# Design review: a minibinder against an alphaproteobacterial ABC transporter

The target was an ABC transporter from Alphaproteobacteria, possibly a single domain of it.

Target sequence: MRARLIAAAFATLALSACFGGGAPEALLTLTPSETRPVAQPRSAAPGEAVTVVVPTVPQALRTTRVPVYVSETRVQYLKDAVWVENPGPLFGRLLGETISARTGRVVLDPSQYSHDPGTRITGQLQRFGLDPNAMEVVVVYDAAMQRAAGGVTTNRFEARVAVAADTPAAVAPALNQAANQVADQVAAWIGG

Starting binder sequence: SKNNYEPQPLDPEEEAKRLLRRKGASDEIIDYVLDAFDDYGLDYSDISYGLFFLERQGYYISDLESEEEVKEFVEEYFESIQ

The predicted pose of the binder on its target:
């Protein structure tokens, strides 16, 4: 990790999206609905790149567990449902992949930041779990976009997907679908 | 539906250890990471952001073999979020 950590940063980043398990419990991940990874050259005209900052999360999402929003003021967690990594980075990876696939733009994170930040996306993943009163999963992402020319716009993105049961087997695919719907809305908002 | 929910077992230290172990860290490296997070006043529940940062640099936690390497990682992560 010494001085060579910084110099070697480019070597393997594209391969870290999913962790297959040998673990006894089921581990959950998010998979972008665009399934064709494209090796793109790292070039963009000035202002054309998109920098995606990994989302922050509220305290209820600082865990690998799936929140259950039992009321407006109470949160519990779904048994036997564990993400491969915490929701902030997990959703951040999905965002970066979806924006790249949908817009064709070069997508960077802050560690790849240069003189030309391009369009900069920041935000907070506000909800990412089950609403058992509606029997829907819900994903809510608040984002701010700062374009290279200046100015800031904000938006709230929401998706809900119905579930037939409050089990990991029903909730996980529905969360993946809802997360992809939100990621698609963000990509459309950014534009190509 | 009645027994499918539980209060979060909210020990951030134990969740962080489980995450680090799943990512291939030895118990020794795990202890170094927790100690370094403590030294910088970083929350254990943010270790996943640190690991995300490390992976974007081209490394995995399993590549770290010494306390010095862990301290360099956490220092660089801390600086990246200032």
């Amino acid at each position: 990790m010494r001085a060579r950590l910084i110099a070697a940063a480019f070597a393997t980043l594209a391969l870290s999206a999913c962790f297959g398990g040998g673990a006894p419990e089921a581990l959950l991940t998010l998979t972008p609905s665009e399934t064709r990874p494209v090796a793109q050259p790292r070039s963009a005209a000035p202002g054309e790149a998109v920098t995606v900052v990994v989302p922050t999360v509220p305290q209820a999402l600082r865990t690998t567990r799936v929140p259950v929003y039992v009321s407006e003021t109470r949160v519990q967690y779904l048994k036997d449902a564990v993400w491969v990594e915490n929701p902030g980075p997990l959703f951040g990876r999905l965002l970066g992949e979806t924006i790249s696939a949908r817009t064709g733009r070069v997508v960077l994170d802050p560690s790849q930041y240069s003189h030309d930040p391009g369009t900069r996306i920041t935000g907070q993943l506000q909800r990412f779990g089950l609403d058992p009163n509606a029997m829907e999963v819900v994903v809510v992402y608040d984002a701010a976009m700062q374009r290279a020319a200046g100015g800031v716009t904000t938006n709230r993105f929401e998706a809900r997907v119905a579930v037939a049961a409050d089990t990991p087997a029903a909730v996980a695919p529905a969360l993946n679908q809802a997360a992809n719907q939100v990621a698609d809305q963000v990509a459309a908002w950014i534009g190509g | 539906s009645k027994n499918n929910y539980e209060p979060q077992p909210l020990d951030p230290e134990e969740e962080a250890k489980r995450l680090l172990r799943r990512k291939g860290a030895s118990d020794e490296i795990i202890d170094y990471v927790l100690d370094a997070f403590d030294d910088y006043g970083l929350d254990y529940s943010d270790i996943s952001y640190g690991l995300f940062f490390l992976e974007r640099q081209g490394y995995y936690i399993s590549d770290l073999e010494s306390e010095e390497e862990v301290k360099e990682f956490v220092e660089e992560y801390f600086e990246s979020i200032q």

Every structure and binding outcome described here was computed, and none was measured.

## Helices 1 and 3 and the neighbouring loops

Round 1 gave the binder alanine in place of Phe52, asparagine in place of Arg56 and tryptophan in place of Gly58. Predicted recognition of the target was poorer than in the starting design, which remained the incumbent, or best design so far. In helix 3, Phe52 had rested against target Val54, Pro89 and Arg93, whereas alanine reached only Pro89. Asn56 replaced a salt bridge to target Asp109 with a hydrogen bond, and Trp58, in the following loop, only grazed the target. Lost packing and lost charge pairing were both plausible causes.

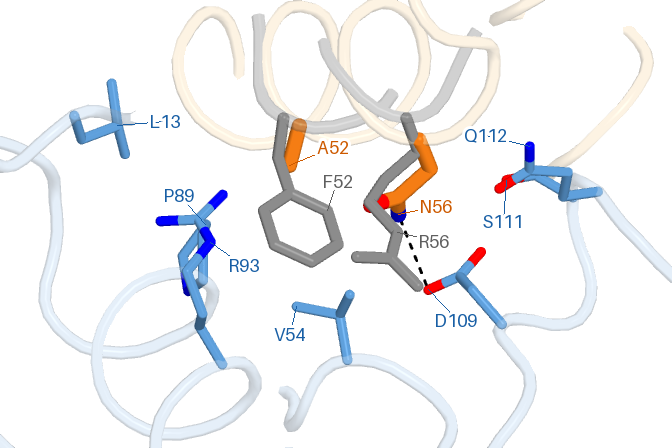
Asparagine in place of Arg56 and alanine in place of Phe52, with old side chains gray, new ones orange and target residues, including Val54, Pro89, Arg93 and Asp109, blue. These views use one predicted model apiece and draw its polar contacts as dashes; the description keeps to bonds found in a majority of the models.

Round 2 put glutamine in place of Arg18, in helix 1. The edit was predicted to stabilize binding, and the variant became the incumbent. Neither side chain made a lasting contact with the target. Binder Phe53 gained packing against target Ser111, but that had also happened in round 1, so the contacts did not clearly explain the improvement.

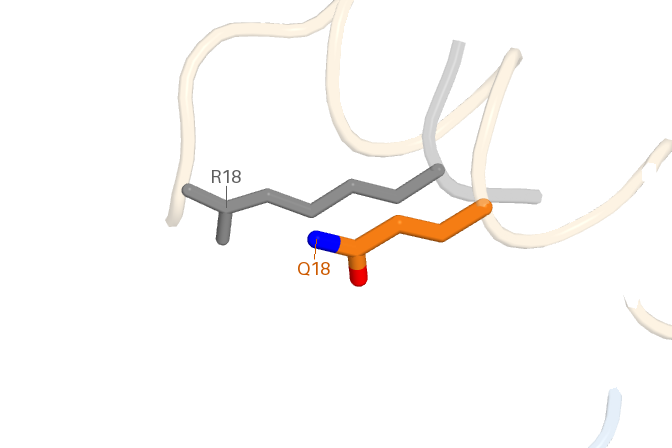
Glutamine in place of Arg18, with no target residue near enough to draw.

Round 3 combined histidine in place of Asn4, glycine in place of Asp43 and asparagine in place of Tyr49. Modelled affinity was far lower than the incumbent's, and the binder could not be placed reliably. Asn4 had hydrogen-bonded to target Lys79 and Asp166, and Asp43 had paired with target Arg62. Tyr49, in helix 3, had covered target Val54 and Pro89 while bonding to the backbone of Pro55. Removing that ring may have been costly, but its effect was not isolated.

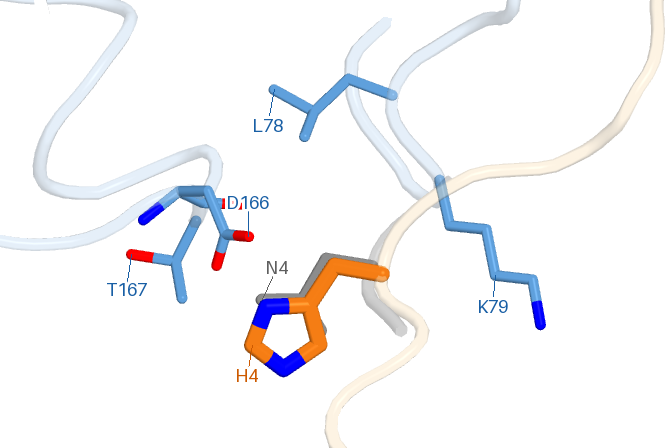
Histidine in place of Asn4, with target Leu78, Lys79, Asp166 and Thr167.

## Helix 3 opposite target Val54, Pro89 and Arg93

Round 4 tried glutamate in place of Phe52. In prediction, the variant performed far worse than the incumbent. Glutamate kept contact with target Pro89 and formed a salt bridge with Arg93, but it lost target Val54 and brought its negative charge close to target Glu85. The new ion pair apparently could not pay for that repulsion and the missing aromatic surface.

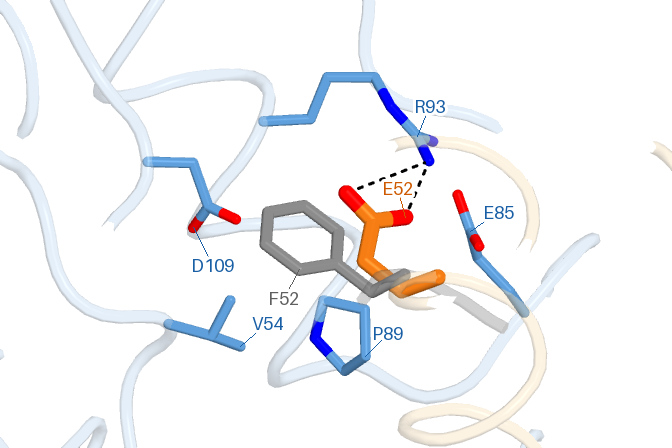
Glutamate in place of Phe52, with target Val54, Glu85, Pro89 and Arg93.

Round 5 tried tyrosine in place of Phe52. This was a predicted improvement on the incumbent and was carried forward alongside Gln18. The ring preserved the packing against target Val54, Pro89 and Arg93, and its hydroxyl added a hydrogen bond to target Asp109. Elsewhere, binder Glu15 gained a hydrogen bond to target Thr64. Tyrosine probably suited the site because it reached a polar partner while keeping the coverage that alanine and glutamate had given up.

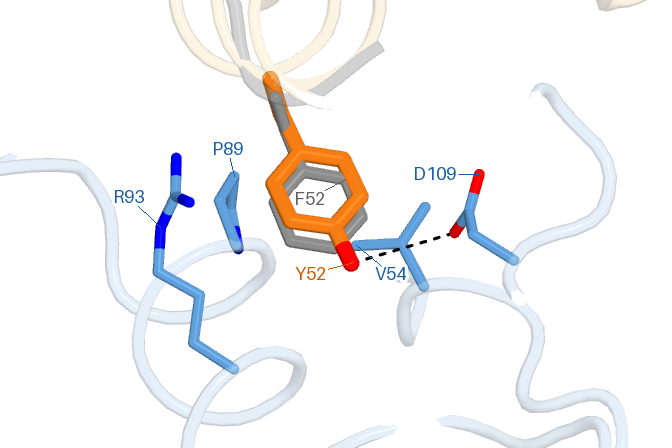
Tyrosine in place of Phe52, with target Val54, Pro89, Arg93 and Asp109.

## The helical face and the N-terminal loop

Round 6 introduced tyrosine in place of Glu15, asparagine in place of Arg22 and serine in place of Tyr49. The variant was expected to bind far less strongly, and no dependable bound arrangement emerged. In the incumbent, Glu15 had hydrogen-bonded to target Thr63 and Thr64, Arg22 had lain against target Leu27, and Tyr49 had covered target Val54, Pro55 and Pro89. As in round 3, a large loss accompanied removal of the Tyr49 ring, although the helix 1 edits could also have been responsible.

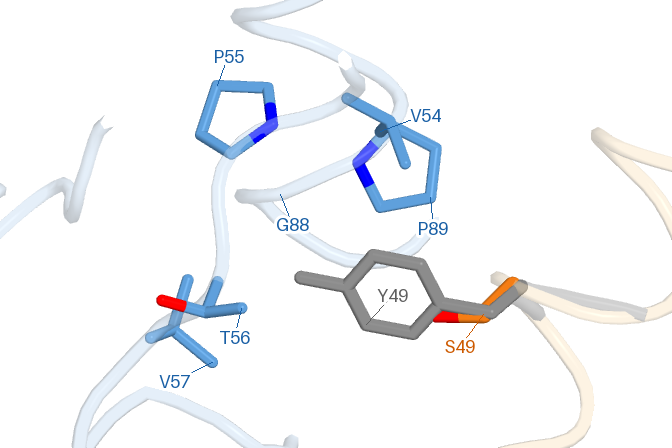
Serine in place of Tyr49, overlaid on the earlier design's pose, with target Val54, Pro55 and Pro89.

Round 7 put histidine in place of Tyr5. Computed recognition of the target was poorer than in the incumbent. From the binder's N-terminal loop, tyrosine had spread across target Val68, Val70, Gln76, Leu78, Pro132 and Asp166. Histidine retained the hydrogen bond to Asp166 but packed only against Val68 and Gln76. Since that bond survived, the loss probably came from a smaller, more polar ring covering less of a largely hydrophobic patch.

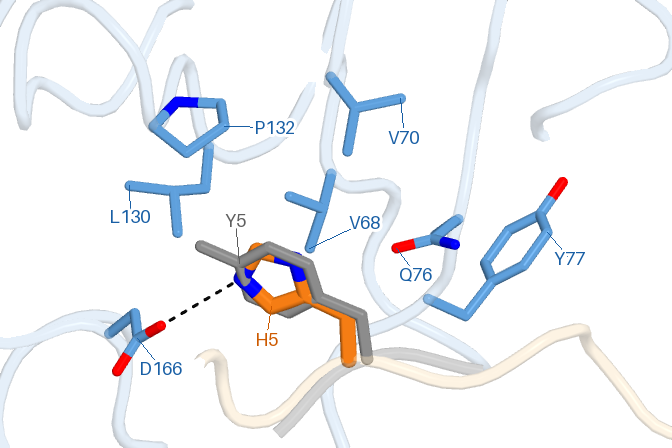
Histidine in place of Tyr5, with target Val68, Val70, Gln76, Pro132 and Asp166.

Round 8 brought tyrosine in place of Asn4, histidine in place of Glu6 and asparagine in place of Glu15. Together they were predicted to be strongly destabilizing for binding. The binder shifted, and its loop appeared to slip by a residue: Tyr4 occupied the patch that Tyr5 had held, and Asn3 took over the backbone pairing with target Lys79. His6 hydrogen-bonded to target Gln76, giving up Glu6's salt bridge to target Arg65 and backbone bond to target Tyr77. Asn15 lost the hydrogen bonds to target Thr63 and Thr64. Refilling the hydrophobic patch seemingly did not compensate for the lost polar contacts.

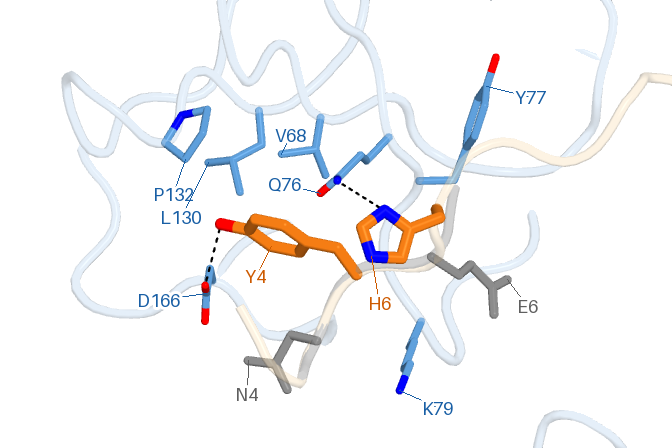
Tyrosine in place of Asn4 and histidine in place of Glu6, with target Val68, Gln76, Tyr77, Lys79 and Asp166.

## Around target Arg62 and Asn86

Round 9 put proline in place of Asp43, in the loop before helix 3. Predicted affinity was similar, and the incumbent stayed. Aspartate had formed a salt bridge with target Arg62 in earlier designs, but by now it only brushed that residue, as did proline. There was apparently little left to lose.

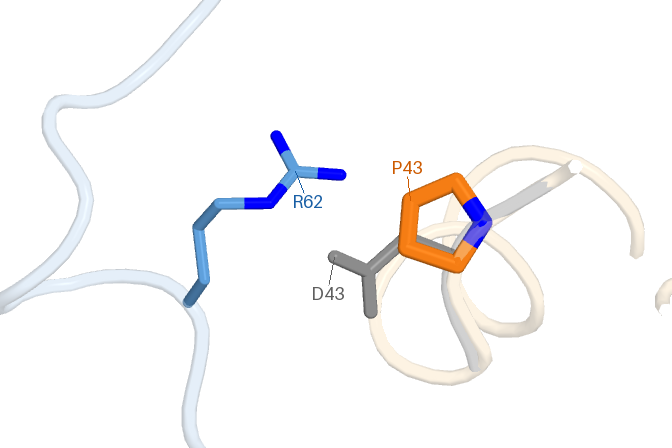
Proline in place of Asp43, with target Arg62.

Round 10 tested valine in place of Leu19, in helix 1. The modelled variant performed worse than the incumbent. Leucine had made only glancing contact with target Val84, Glu85 and Asn86, and valine was similarly marginal against target Thr64 and Asn86. Binder Ser48 even gained hydrogen bonds to Asn86, so the contacts did not account for the loss. Valine's lower preference for helices may have contributed.

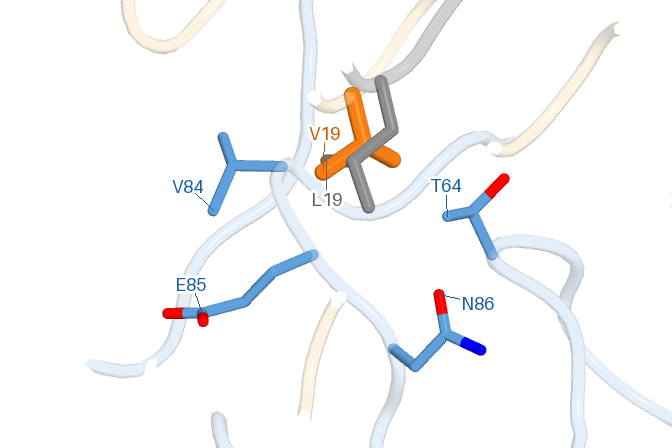
Valine in place of Leu19, with target Thr64, Val84, Glu85 and Asn86.

Round 11 put glutamate in place of Asp46, in helix 3. The prediction was essentially unchanged from the incumbent, and the edit was not kept. Both acids formed a salt bridge with target Arg62, suggesting that the flexible arginine could accommodate either length.

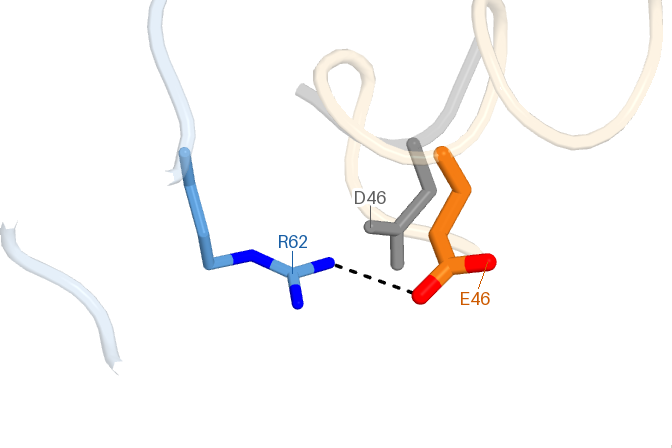
Glutamate in place of Asp46, with target Arg62.

## The N-terminal loop beside target Gln76 and Lys79

Round 12 tried valine in place of Asn4. The variant was expected to bind about as strongly, so the incumbent stood. Asparagine had made a backbone pairing with target Lys79 and hydrogen bonds to target Asp166, while valine merely skimmed Lys79. Those bonds apparently contributed less than their appearance suggested, perhaps because water could satisfy the same groups.

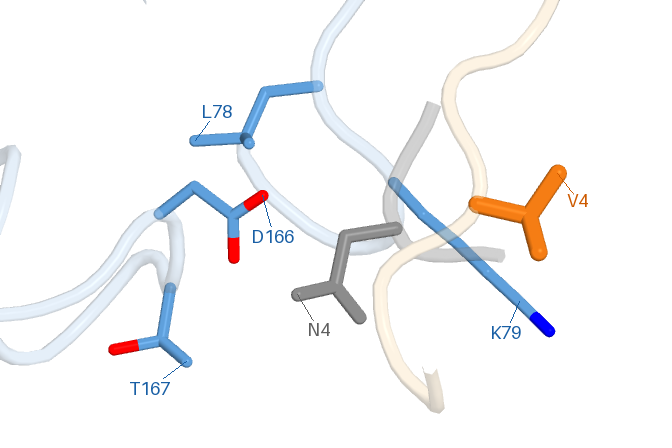
Valine in place of Asn4, with target Leu78, Lys79, Asp166 and Thr167.

Round 13 put asparagine in place of Pro7. Predicted recognition was about equal to the incumbent's, and the edit was left behind. Proline had lightly touched target Val75, Gln76 and Tyr77, whereas asparagine packed against Gln76 and hydrogen-bonded to it. Any benefit may have been offset by the loss of proline's rigidity.

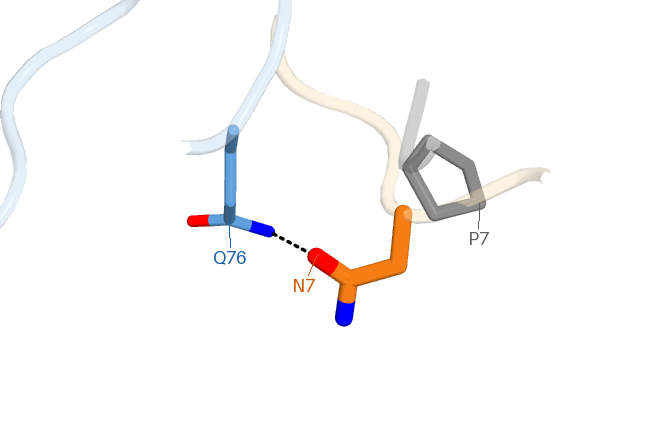
Asparagine in place of Pro7, with target Gln76.

## The helical face and its periphery

Round 14 combined lysine in place of Arg22, arginine in place of Tyr52 and methionine in place of Arg56. The set was computed to be severely destabilizing for binding, and the binder's position became uncertain. The original residues had supplied packing against target Leu27, the ring over target Val54, Pro89 and Arg93, and contacts with target Asp109 and Gln112. Arginine at binder position 52 would put a positive charge near target Arg93, a plausible liability that could not be separated from the other edits.

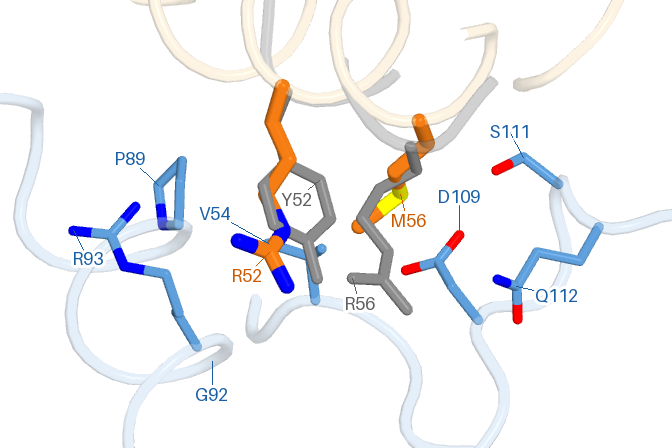
Arginine in place of Tyr52 and methionine in place of Arg56, with target Val54, Pro89, Arg93, Asp109 and Gln112.

Round 15 tested histidine in place of Ser48, in helix 3. Predicted affinity was far lower than the incumbent's, with no trustworthy placement of the binder. Serine had sat against target Asn86. A reasonable inference was that the helix approached the target too closely here to leave room for a ring.

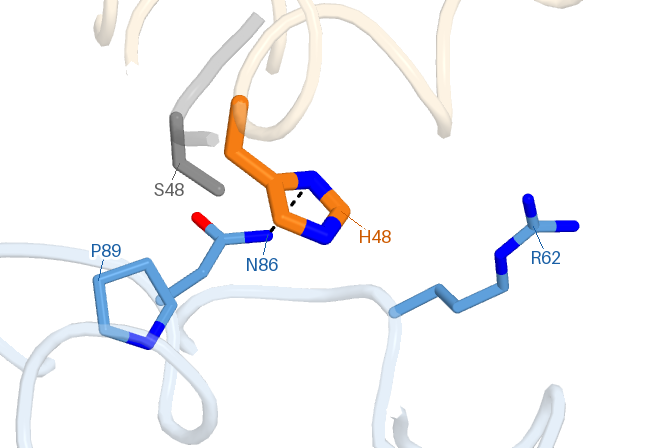
Histidine in place of Ser48, with target Arg62, Asn86 and Pro89.

Round 16 put asparagine in place of Leu19. In the model, this variant performed far worse than the incumbent. Like valine, asparagine exchanged faint contact with target Val84, Glu85 and Asn86 for faint contact with Thr64 and Asn86, which explained little. Leucine may have supported the binder's own fold. Both replacements favor helices less, and asparagine also sacrifices hydrophobicity, which would fit its larger penalty.

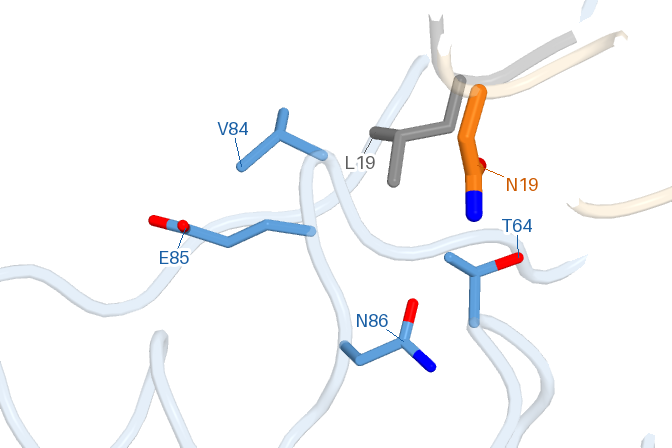
Asparagine in place of Leu19, with target Thr64, Val84, Glu85 and Asn86.

Round 17 introduced arginine in place of Ser1, aspartate in place of Glu55 and glutamate in place of Tyr60. The result was a predicted improvement on the incumbent, and all three edits were carried forward. Arg1 came into slight contact with target Asp166, Asp55 preserved the salt bridge to target Arg93, and position 60 had no stable target contact before or after. Binder Ser48 gained a hydrogen bond to the backbone of target Asn86, while binder Arg56 lost its bond to target Gln112. Binder Lys23 no longer sat close to target Arg93. More favorable electrostatics may have helped, but no single edit could be credited.

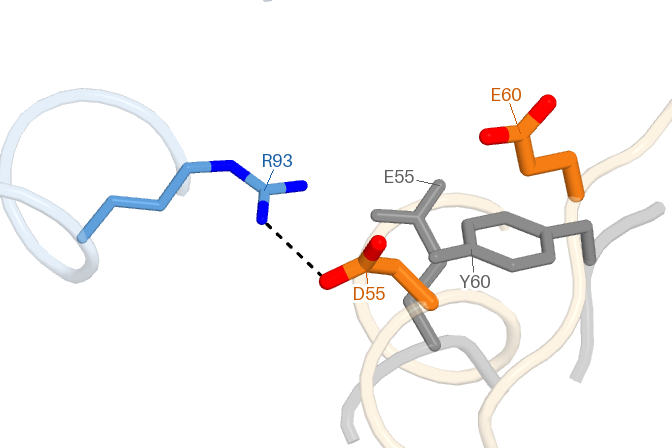
Aspartate in place of Glu55 and glutamate in place of Tyr60, with target Arg93.

Round 18 brought serine in place of Pro7, leucine in place of Gln57 and valine in place of Ser66. The variant was predicted to bind far less strongly and had no well-defined position on the target. Pro7 had only skirted target Val75, Gln76 and Tyr77, Gln57 had grazed target Ser111, and Ser66 had made no persistent contact. Such slight contacts did not explain so large a loss.

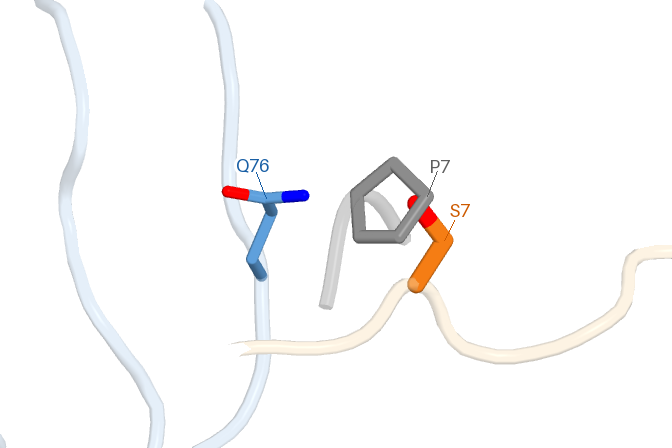
Serine in place of Pro7, with target Gln76.

## The whole interface

The best design overall came from round 17 and was predicted to bind far better than the start. It carried arginine in place of Ser1, glutamine in place of Arg18, tyrosine in place of Phe52, aspartate in place of Glu55 and glutamate in place of Tyr60.

Final binder sequence: RKNNYEPQPLDPEEEAKQLLRRKGASDEIIDYVLDAFDDYGLDYSDISYGLYFLDRQGYEISDLESEEEVKEFVEEYFESIQ

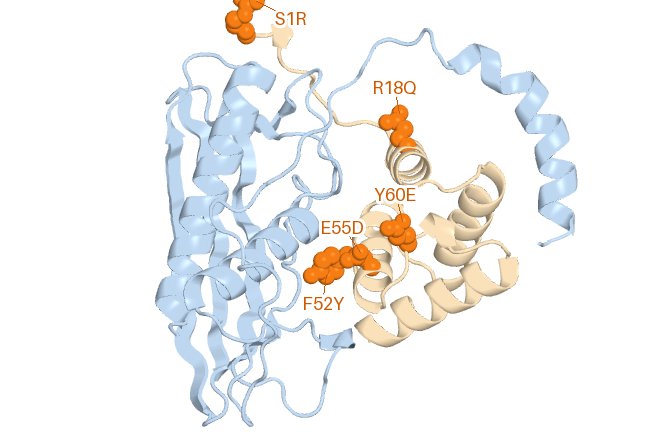
The final complex, with the target pale blue, the binder pale orange and side chains that differ from the start as orange spheres.

The predictions favored large aromatic side chains on two target surfaces. Binder Tyr5 covered the patch around target Val68, Val70, Leu78 and Pro132, while binder Tyr49 and Tyr52 covered target Val54 and Pro89. Tyrosine was the best residue tried at position 52, although its hydrogen bond to target Asp109 was absent from the final model. The case for Tyr49 rested on its contacts and on combined edits.

Around those rings, the favored designs matched binder acids to target arginines: Glu6 to Arg65, aspartate or glutamate at position 46 to Arg62, and an acid at position 55 to Arg93. They also kept binder Glu15 against target Thr63 and Thr64, and binder Arg56 against target Asp109, though neither was edited alone. Binder positions 4, 7 and 43 each tolerated the replacement tested singly.

The predictions further favored a small residue at binder position 48 and leucine at 19, despite their modest contacts. They argued against bulk at 48, valine or asparagine at 19, a smaller polar ring at 5, and trading the ring at 52 for a charge, even one that formed a salt bridge.